The site on this hemerythrin family protein poses a problem of mixed chemistry: its helices present a run of acidic side chains alongside lysines and tyrosines, so a binder faces charges of both signs and aromatic rings. The binder is an antibody Fv. Every structure and every effect on binding described here is computed, not measured.

Target: MIVKWTEELTVKNEKLDAEHQKWIQILNNFYEGLRDNKPKESLLELIQEMYDYTKYHFASEEEYMKSVNYPRLAEHQEKHRYFEGRIKEFYDRINDGKLVVSLEVTNFLKTWLINHIKGEDQQYSAHKG

Starting design: VH: QVQLTESGPGLVAPSQSLSITCTVSGFSLTNYDVHWVRQPPGKGLEWLVVILWNGKKHYNSALKSRLSISKDNSKSQVFLKMNSLQTDDTAMYYCARLFFRGYWGQGTTLTVSS VL: DIELTQSPATLSVTPGDSVSLSCRASQSVSSVLHWYQQKSHESPRLLIKYASESMSGIPSRFSGSGSGTDFTLSINSVETEDFGMYFCQQDRHYPWTFGGGTKLEIK

Co-folded model of the target and the binder:
């Protein structure tokens, strides 16, 4: 399923909202590749792009949270490291032939991403607000 | 296979306008951003502009008034225009897909001379 | 705009020497800093992304370190193929910027 940006996803920060929109597009690129039956190597490249952008975006969020002295930064960072690790695990298992790219992988990435934006990211958006 | 190829006029007189085309293959312009970067002879790299996957744009602050960028997704082409050329605009001009893997075109030389 | 200052501007070395190239940002870019190599008459080549992550196919003698504002590219035992220009680049904030470069040349 293709995910679309909606205004309810805003964290009331123009830069981070733009990054969330790009993050969603990268997820949609992966979904398109799976839907179009792209070869394993192409799907692995799309997962790598998801991983790279996730790290880029989490660095931006963590820098923002530091700049506003967000009190639960360490807890938020643990969730970031968890997701980074899960993406890396998917890549490695698919590359090793121990996991086939499927809608289950796509649904995990989608669900985590959306729940993180709607849940944890709203907390730093509301801080001192 | 990801490729980017620049095509431009080569030689242009001062005060004229530059138009350079980047033709891409191996990816869709609806999925990826394309950047323009230039390099004057013997000097460093200067980032100029990006057009994002969704059509949004960001510009080099000092050059913003002279730059425009557009794309045709169906033709896989990105267009750079620069007005009011001066001799210090002489450079190699690259289009690139920078995020993730750093794919660069081979570049096209622009010489601004009377 | 974030200014990236590379030092030194030129390194003259003999093959086999080990060197460090510095890049300093005018404000924090976290770990979102990348290193490019450019040989004469070639397009730039990405060596290191996110301060320390080597790209596939890059020799192990290249390594990167740093975060925030201070970054280092290290080359252990320089080989003749390593001579050329090295640029740091940040894409943490628009506009994106490159450092002025360090030229690595034979002594």
């Amino acid at each position: 399923m293709i995910v679309k940006w909606t205004e309810e996803l805003t964290v009331k920060n123009e830069k981070l909202d733009a990054e969330h929109q790009k993050w969603i597009q990268i997820l949609n690129n992966f979904y398109e590749g799976l839907r179009d039956n792209k070869p394993k190597e192409s799907l692995l490249e799309l997962i790598q792009e998801m991983y790279d952008y996730t790290k880029y975006h989490f660095a931006s969020e963590e820098e923002y949270m530091k700049s506003v002295n967000y009190p639960r930064l360490a807890e938020h960072q643990e969730k970031h490291r968890y997701f980074e690790g899960r993406i890396k695990e998917f890549y490695d298992r698919i590359n090793d032939g121990k996991l086939v790219v499927s809608l289950e992988v796509t649904n995990f990435l989608k669900t985590w991403l959306i729940n993180h934006i709607k849940g944890e990211d709203q907390q730093y958006s509301a801080h001192k607000g | 296979q990801v490729q980017l190829t620049e095509s431009g006029p080569g030689l242009v007189a001062p005060s004229q306008s530059l138009s350079i085309t980047c033709t891409v293959s191996g990816f869709s312009l609806t999925n990826y951003d394309v950047h323009w970067v230039r390099q004057p002879p013997g000097k460093g790299l200067e980032w100029l502009v990006v057009i994002l996957w969704n059509g949004k744009k960001h510009y080099n602050s000092a050059l913003k008034s002279r730059l425009s960028i557009s794309k045709d997704n169906s033709k896989s082409q990105v267009f750079l225009k620069m007005n009011s050329l001066q001799t210090d605009d002489t450079a190699m001009y690259y289009c690139a897909r920078l995020f993730f893997r750093g794919y660069w075109g081979q570049g096209t030389t622009l010489t601004v001379s009377s | 705009d974030i200014e990236l200052t590379q030092s030194p501007a030129t390194l003259s070395v003999t093959p086999g020497d080990s060197v460090s190239l510095s890049c300093r940002a005018s404000q924090s870019v976290s770990s979102v800093l990348h290193w490019y190599q450019q040989k004469s008459h070639e397009s730039p080549r990405l060596l290191i992304k996110y301060a320390s992550e080597s790209m596939s196919g890059i020799p192990s003698r290249f390594s990167g370190s740093g975060s925030g504002t201070d970054f280092t590219l290290s080359i252990n035992s320089v080989e003749t193929e390593d001579f050329g220009m090295y640029f740091c680049q940040q894409d943490r904030h628009y506009p994106w910027t490159f450092g002025g470069g360090t030229k690595l040349e034979i002594k």

Binder residues carry the prefix H: (heavy chain) or L: (light chain), unprefixed residues belong to the target, and numbering is sequential along each chain.

The first variant has isoleucine in place of H:Asn31 and glutamate in place of H:Tyr103. In silico, its affinity falls far below the starting design's. H:Asn31 hydrogen-bonds to Gln25 and Asn29, and H:Tyr103 to Glu45. Isoleucine has no polar side chain to offer, and glutamate would face a like charge. Either could matter, but the variant yields no reliable pose to inspect.

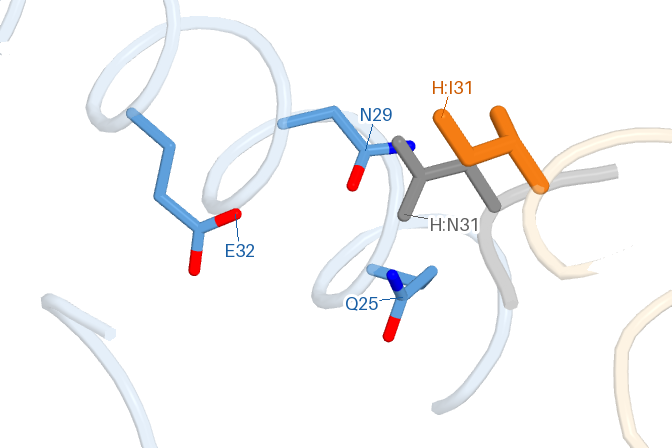
Isoleucine in place of H:Asn31 near Gln25, Asn29 and Glu32, with the old side chain gray, the new one orange and target residues blue. Each close-up shows one of several predicted models, with close polar atoms joined by dashes; the description keeps to bonds found in a majority of the models.

Carrying tyrosine in place of H:Arg97, the binder is severely impaired in predicted binding. This CDR-H3 arginine forms a salt bridge with Glu49, which a neutral ring cannot reproduce. The placement becomes uncertain, suggesting that the positive charge helps anchor the antibody.

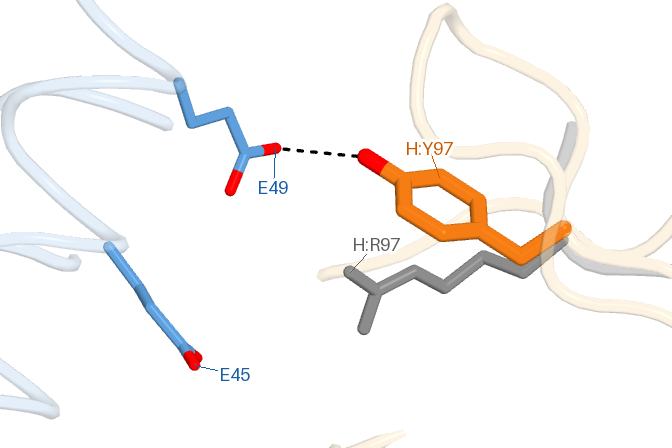
Tyrosine in place of H:Arg97, with Glu45 and Glu49.

Introducing aspartate in place of H:Leu52, phenylalanine in place of H:Trp53, glutamine in place of L:Glu53 and arginine in place of L:His93 sharply decreases predicted affinity. H:Trp53 lies against Lys22 and Gln25, and L:Glu53 pairs with Lys55, while the other two make little or no contact. Glutamine forfeits that charge pair, but without a dependable pose no single mutation can be blamed.

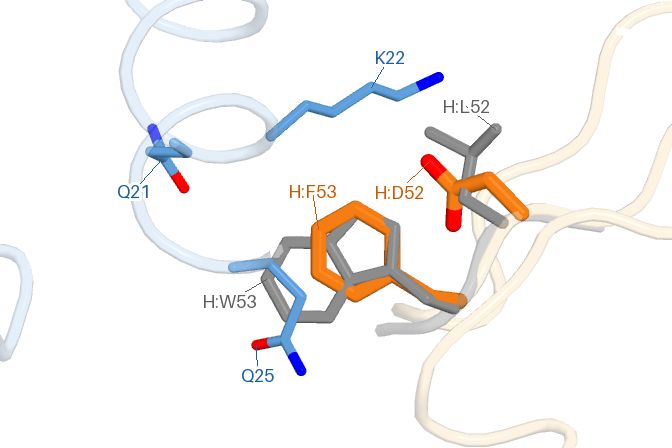
Phenylalanine in place of H:Trp53 and aspartate in place of H:Leu52, with Gln21, Lys22 and Gln25.

With tyrosine in place of L:Lys49, the modelled interaction is reinforced. This framework lysine forms a salt bridge with Asp52; tyrosine instead hydrogen-bonds to Asp52 and packs against it. H:Arg101 now supplies a salt bridge there, while H:Phe100 shifts from Ile26 and Glu49 toward Tyr56, and H:Tyr103 loses its bond to Glu45. The ring probably adds contact surface while the acid keeps a charged partner. This becomes the best design so far.

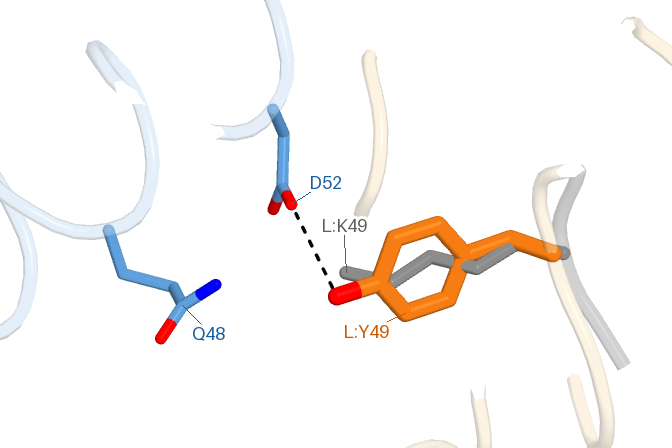
Tyrosine in place of L:Lys49, with Gln48 and Asp52.

The next variant has tyrosine in place of H:Trp53 and L:Ser28, threonine in place of L:Ser30 and glycine in place of L:Arg92. Its computed affinity declines steeply relative to the best design so far, and no convincing complex emerges. The serines only graze the target, whereas L:Arg92 bonds to Ser60 and pairs with Glu63. Removing that side chain is a plausible, though unisolated, cause.

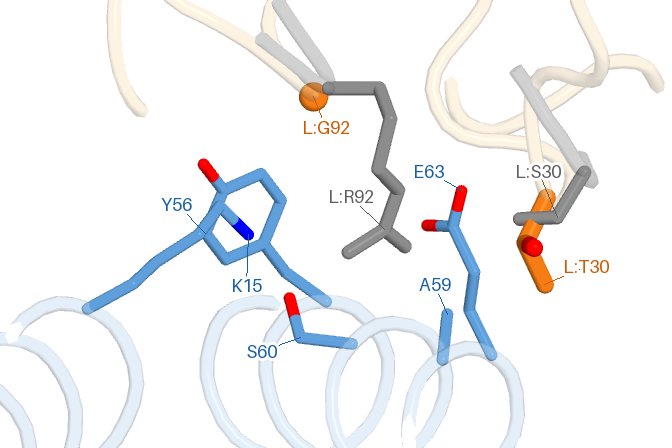
Glycine in place of L:Arg92 and threonine in place of L:Ser30, laid onto the earlier pose near Lys15, Ser60 and Glu63.

Carrying histidine in place of H:Trp53, H:Arg101 and L:Tyr50, plus glycine in place of L:Ser28, the binder is predicted to bind far more weakly. H:Arg101 pairs with Glu45 and Asp52, and L:Tyr50 rests on Asp52, Lys55 and Tyr56. Small, mostly neutral histidine may supply too little charge and surface, although the pose is too uncertain to tell.

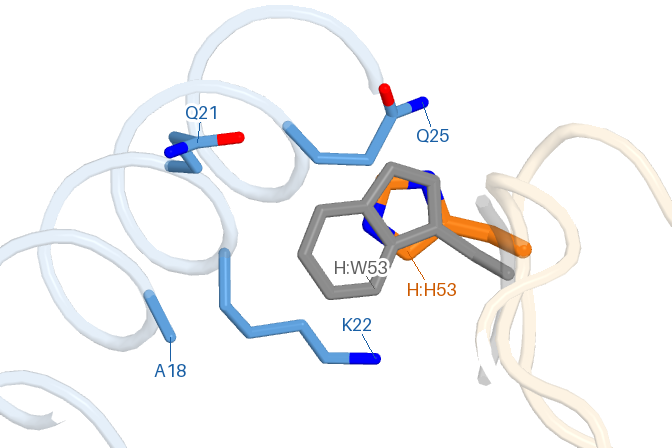
Histidine in place of H:Trp53, with Ala18, Gln21, Lys22 and Gln25.

Introducing histidine in place of L:Ser28 leaves predicted affinity about the same. Both side chains merely brush Glu63, as befits a position at the rim of the interface. The serine stays.

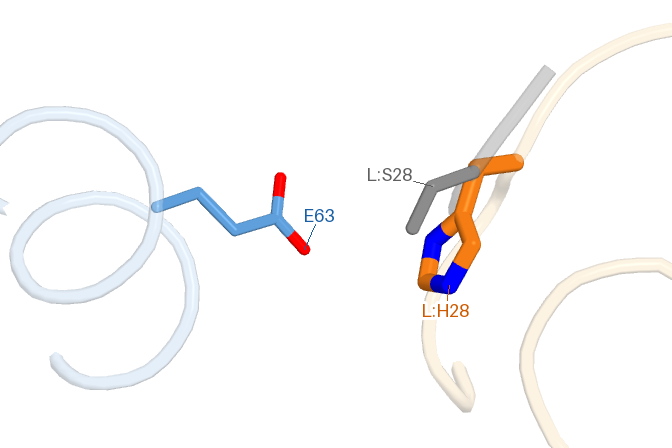
Histidine in place of L:Ser28, with Glu63.

With tyrosine in place of H:Asp33, the modelled interaction is badly undermined. The CDR-H1 aspartate forms a salt bridge with Lys22. Tyrosine removes the charge and adds bulk, and either may explain why the binder no longer docks convincingly.

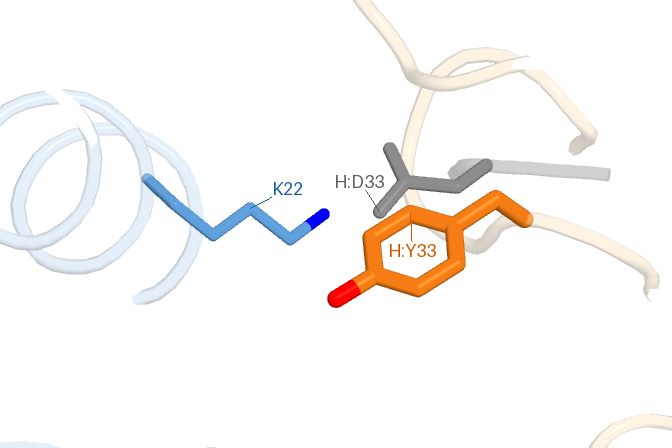
Tyrosine in place of H:Asp33, with Lys22.

Another variant has threonine in place of L:Ser31 and alanine in place of L:Val32. In silico, its affinity declines. Position L:31 makes no lasting contact either way, and alanine packs against Tyr56 as valine does. New polar contacts even appear, including a salt bridge from L:Arg92 to Glu19, so the contacts do not explain the decline.

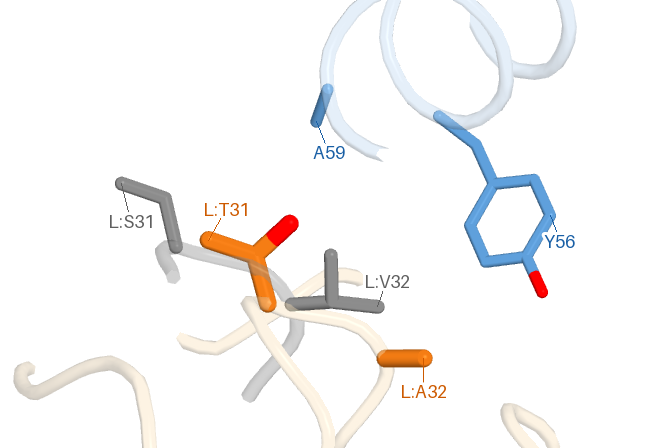
Alanine in place of L:Val32 and threonine in place of L:Ser31, with Tyr56 and Ala59.

Carrying only threonine in place of L:Ser31, the binder is impaired in predicted binding. This mutation could therefore account for the preceding result without the alanine. Neither residue steadily touches the target, so the effect may be indirect, perhaps through the shape of CDR-L1.

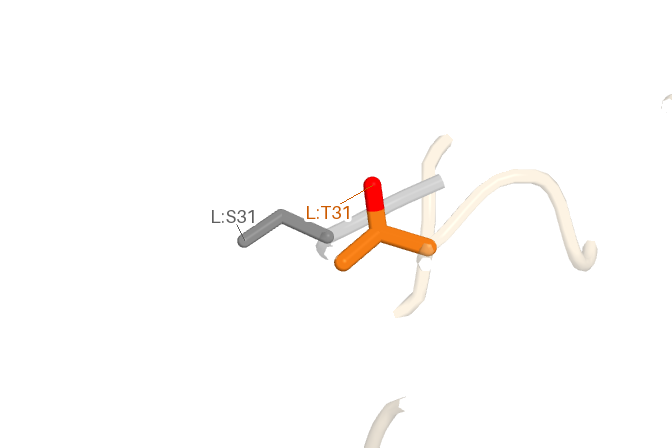
Threonine in place of L:Ser31, with no target residue close enough to draw.

Introducing leucine in place of H:Tyr32, phenylalanine in place of H:Trp53, valine in place of H:Asn54 and isoleucine in place of H:Phe100 greatly decreases computed affinity. H:Tyr32 hydrogen-bonds to Glu49, and H:Phe100 lies against Asp52, Tyr53 and Tyr56. Aliphatic replacements lack the hydroxyl and the flat faces, which may be why no clear pose survives.

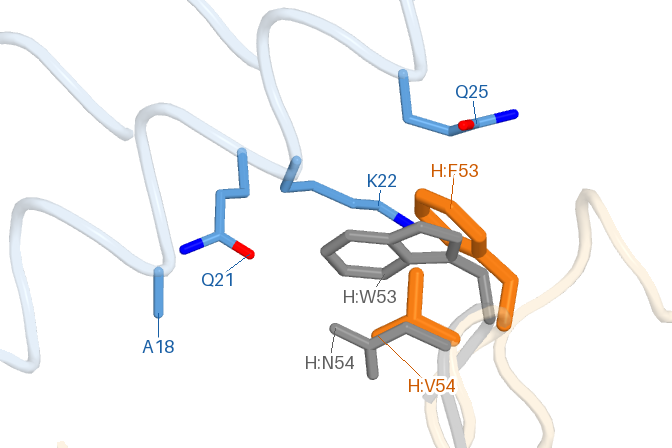
Phenylalanine in place of H:Trp53 and valine in place of H:Asn54, laid onto the earlier pose near Gln21, Lys22 and Gln25.

With tyrosine in place of H:Arg101 and methionine in place of L:Asp91, the predicted interaction is strengthened. Tyrosine trades the salt bridges to Glu45 and Asp52 for packing on Asp52. H:Arg97 loses its bridge to Glu49, and H:Phe100 moves back toward Ile26 and Glu49. Position L:91 bonds to Tyr56 through the backbone both before and after, so methionine may help by removing a negative charge near an acidic surface. Neither mutation is tested alone, and both enter the best design so far.

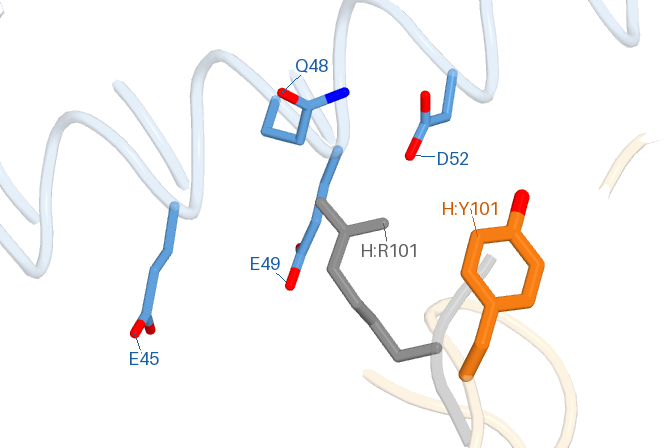
Tyrosine in place of H:Arg101, with Glu45, Gln48, Glu49 and Asp52.

The next variant has phenylalanine in place of H:Tyr32, alanine in place of H:Asn54, threonine in place of H:Phe99 and isoleucine in place of H:Phe100. Its modelled affinity drops far below that of the best design so far. The CDR-H3 rings together cover Ile26, Glu49, Tyr53 and Tyr56, and smaller, branched side chains probably cannot. The hydroxyl that bonds to Glu49 also goes, and an unreliable pose leaves these causes entangled.

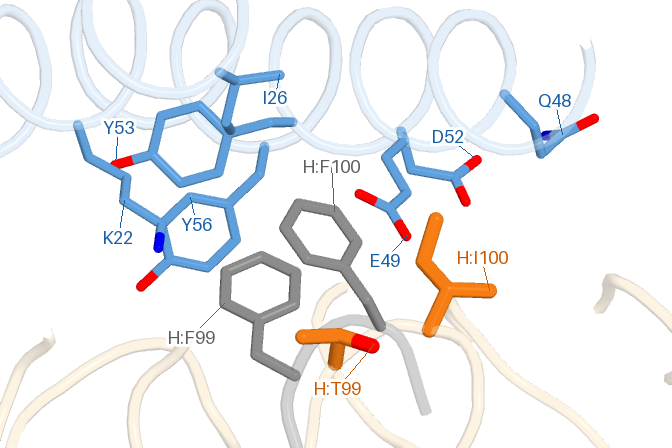
Isoleucine in place of H:Phe100 and threonine in place of H:Phe99, laid onto the earlier pose near Ile26, Glu49, Tyr53 and Tyr56.

Carrying glutamate in place of H:Leu52, phenylalanine in place of H:Trp53, arginine in place of H:Tyr101 and alanine in place of L:Val32, the binder is improved in predicted binding. Where leucine makes no steady contact, glutamate forms a salt bridge with Lys22. Phenylalanine keeps the packing on Lys22 and Gln25, alanine keeps that on Tyr56, and the restored arginine rests against Glu45. The new charge pair is an attractive explanation, though it is not isolated. The earlier variant with aspartate and phenylalanine here may have lacked the reach, or suffered from its other mutations. All four changes are kept.

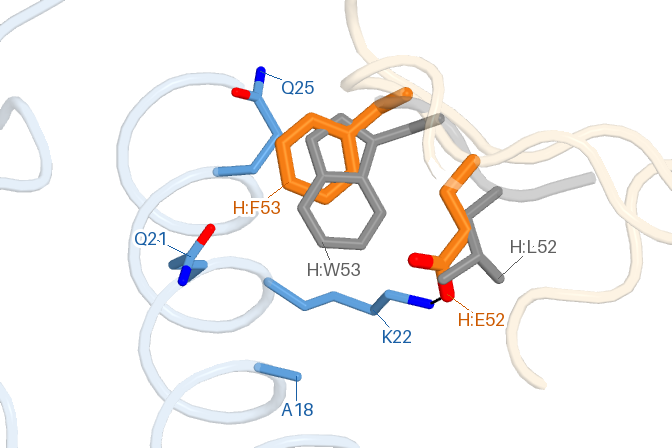
Phenylalanine in place of H:Trp53 and glutamate in place of H:Leu52, with Ala18, Gln21, Lys22 and Gln25.

This variant is the best overall and is predicted to bind far better than the start, with a confidently modelled interface. It differs from the start by H:Glu52, H:Phe53, L:Ala32, L:Tyr49 and L:Met91.

Final design: VH: QVQLTESGPGLVAPSQSLSITCTVSGFSLTNYDVHWVRQPPGKGLEWLVVIEFNGKKHYNSALKSRLSISKDNSKSQVFLKMNSLQTDDTAMYYCARLFFRGYWGQGTTLTVSS VL: DIELTQSPATLSVTPGDSVSLSCRASQSVSSALHWYQQKSHESPRLLIYYASESMSGIPSRFSGSGSGTDFTLSINSVETEDFGMYFCQQMRHYPWTFGGGTKLEIK

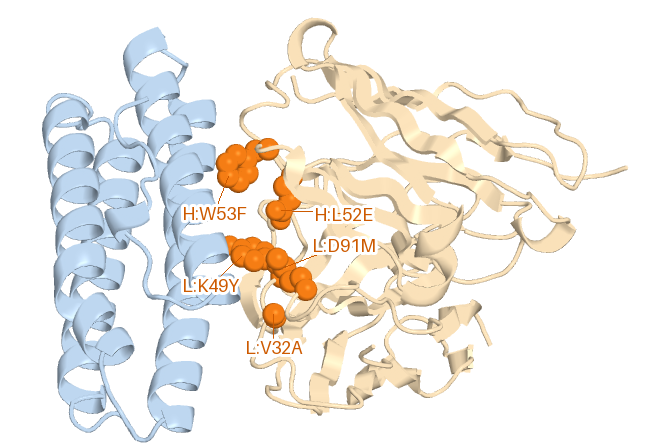
The final complex, with the target pale blue, the binder pale orange and side chains that differ from the start as orange spheres.

Against this target, the predictions favor charges matched patch by patch: acids at H:33 and H:52 for Lys22, arginine at H:97 for Glu45 and Glu49, and arginine at L:92 for Glu19 and Glu63. Between these, they favor aromatic rings at H:99, H:100 and L:50 over Ile26, Tyr53 and Tyr56, and tyrosines at H:32 and L:49 that both pack on and hydrogen-bond to Glu49 and Asp52. The best design also keeps polar H:Asn31 by Gln25 and Asn29, a ring at H:53 and a neutral side chain at L:91. The predictions argue most directly against tyrosine at H:33 or H:97 and threonine at L:31. Replacing the central rings with aliphatic side chains also looks unfavorable, although that evidence comes only from combined mutations.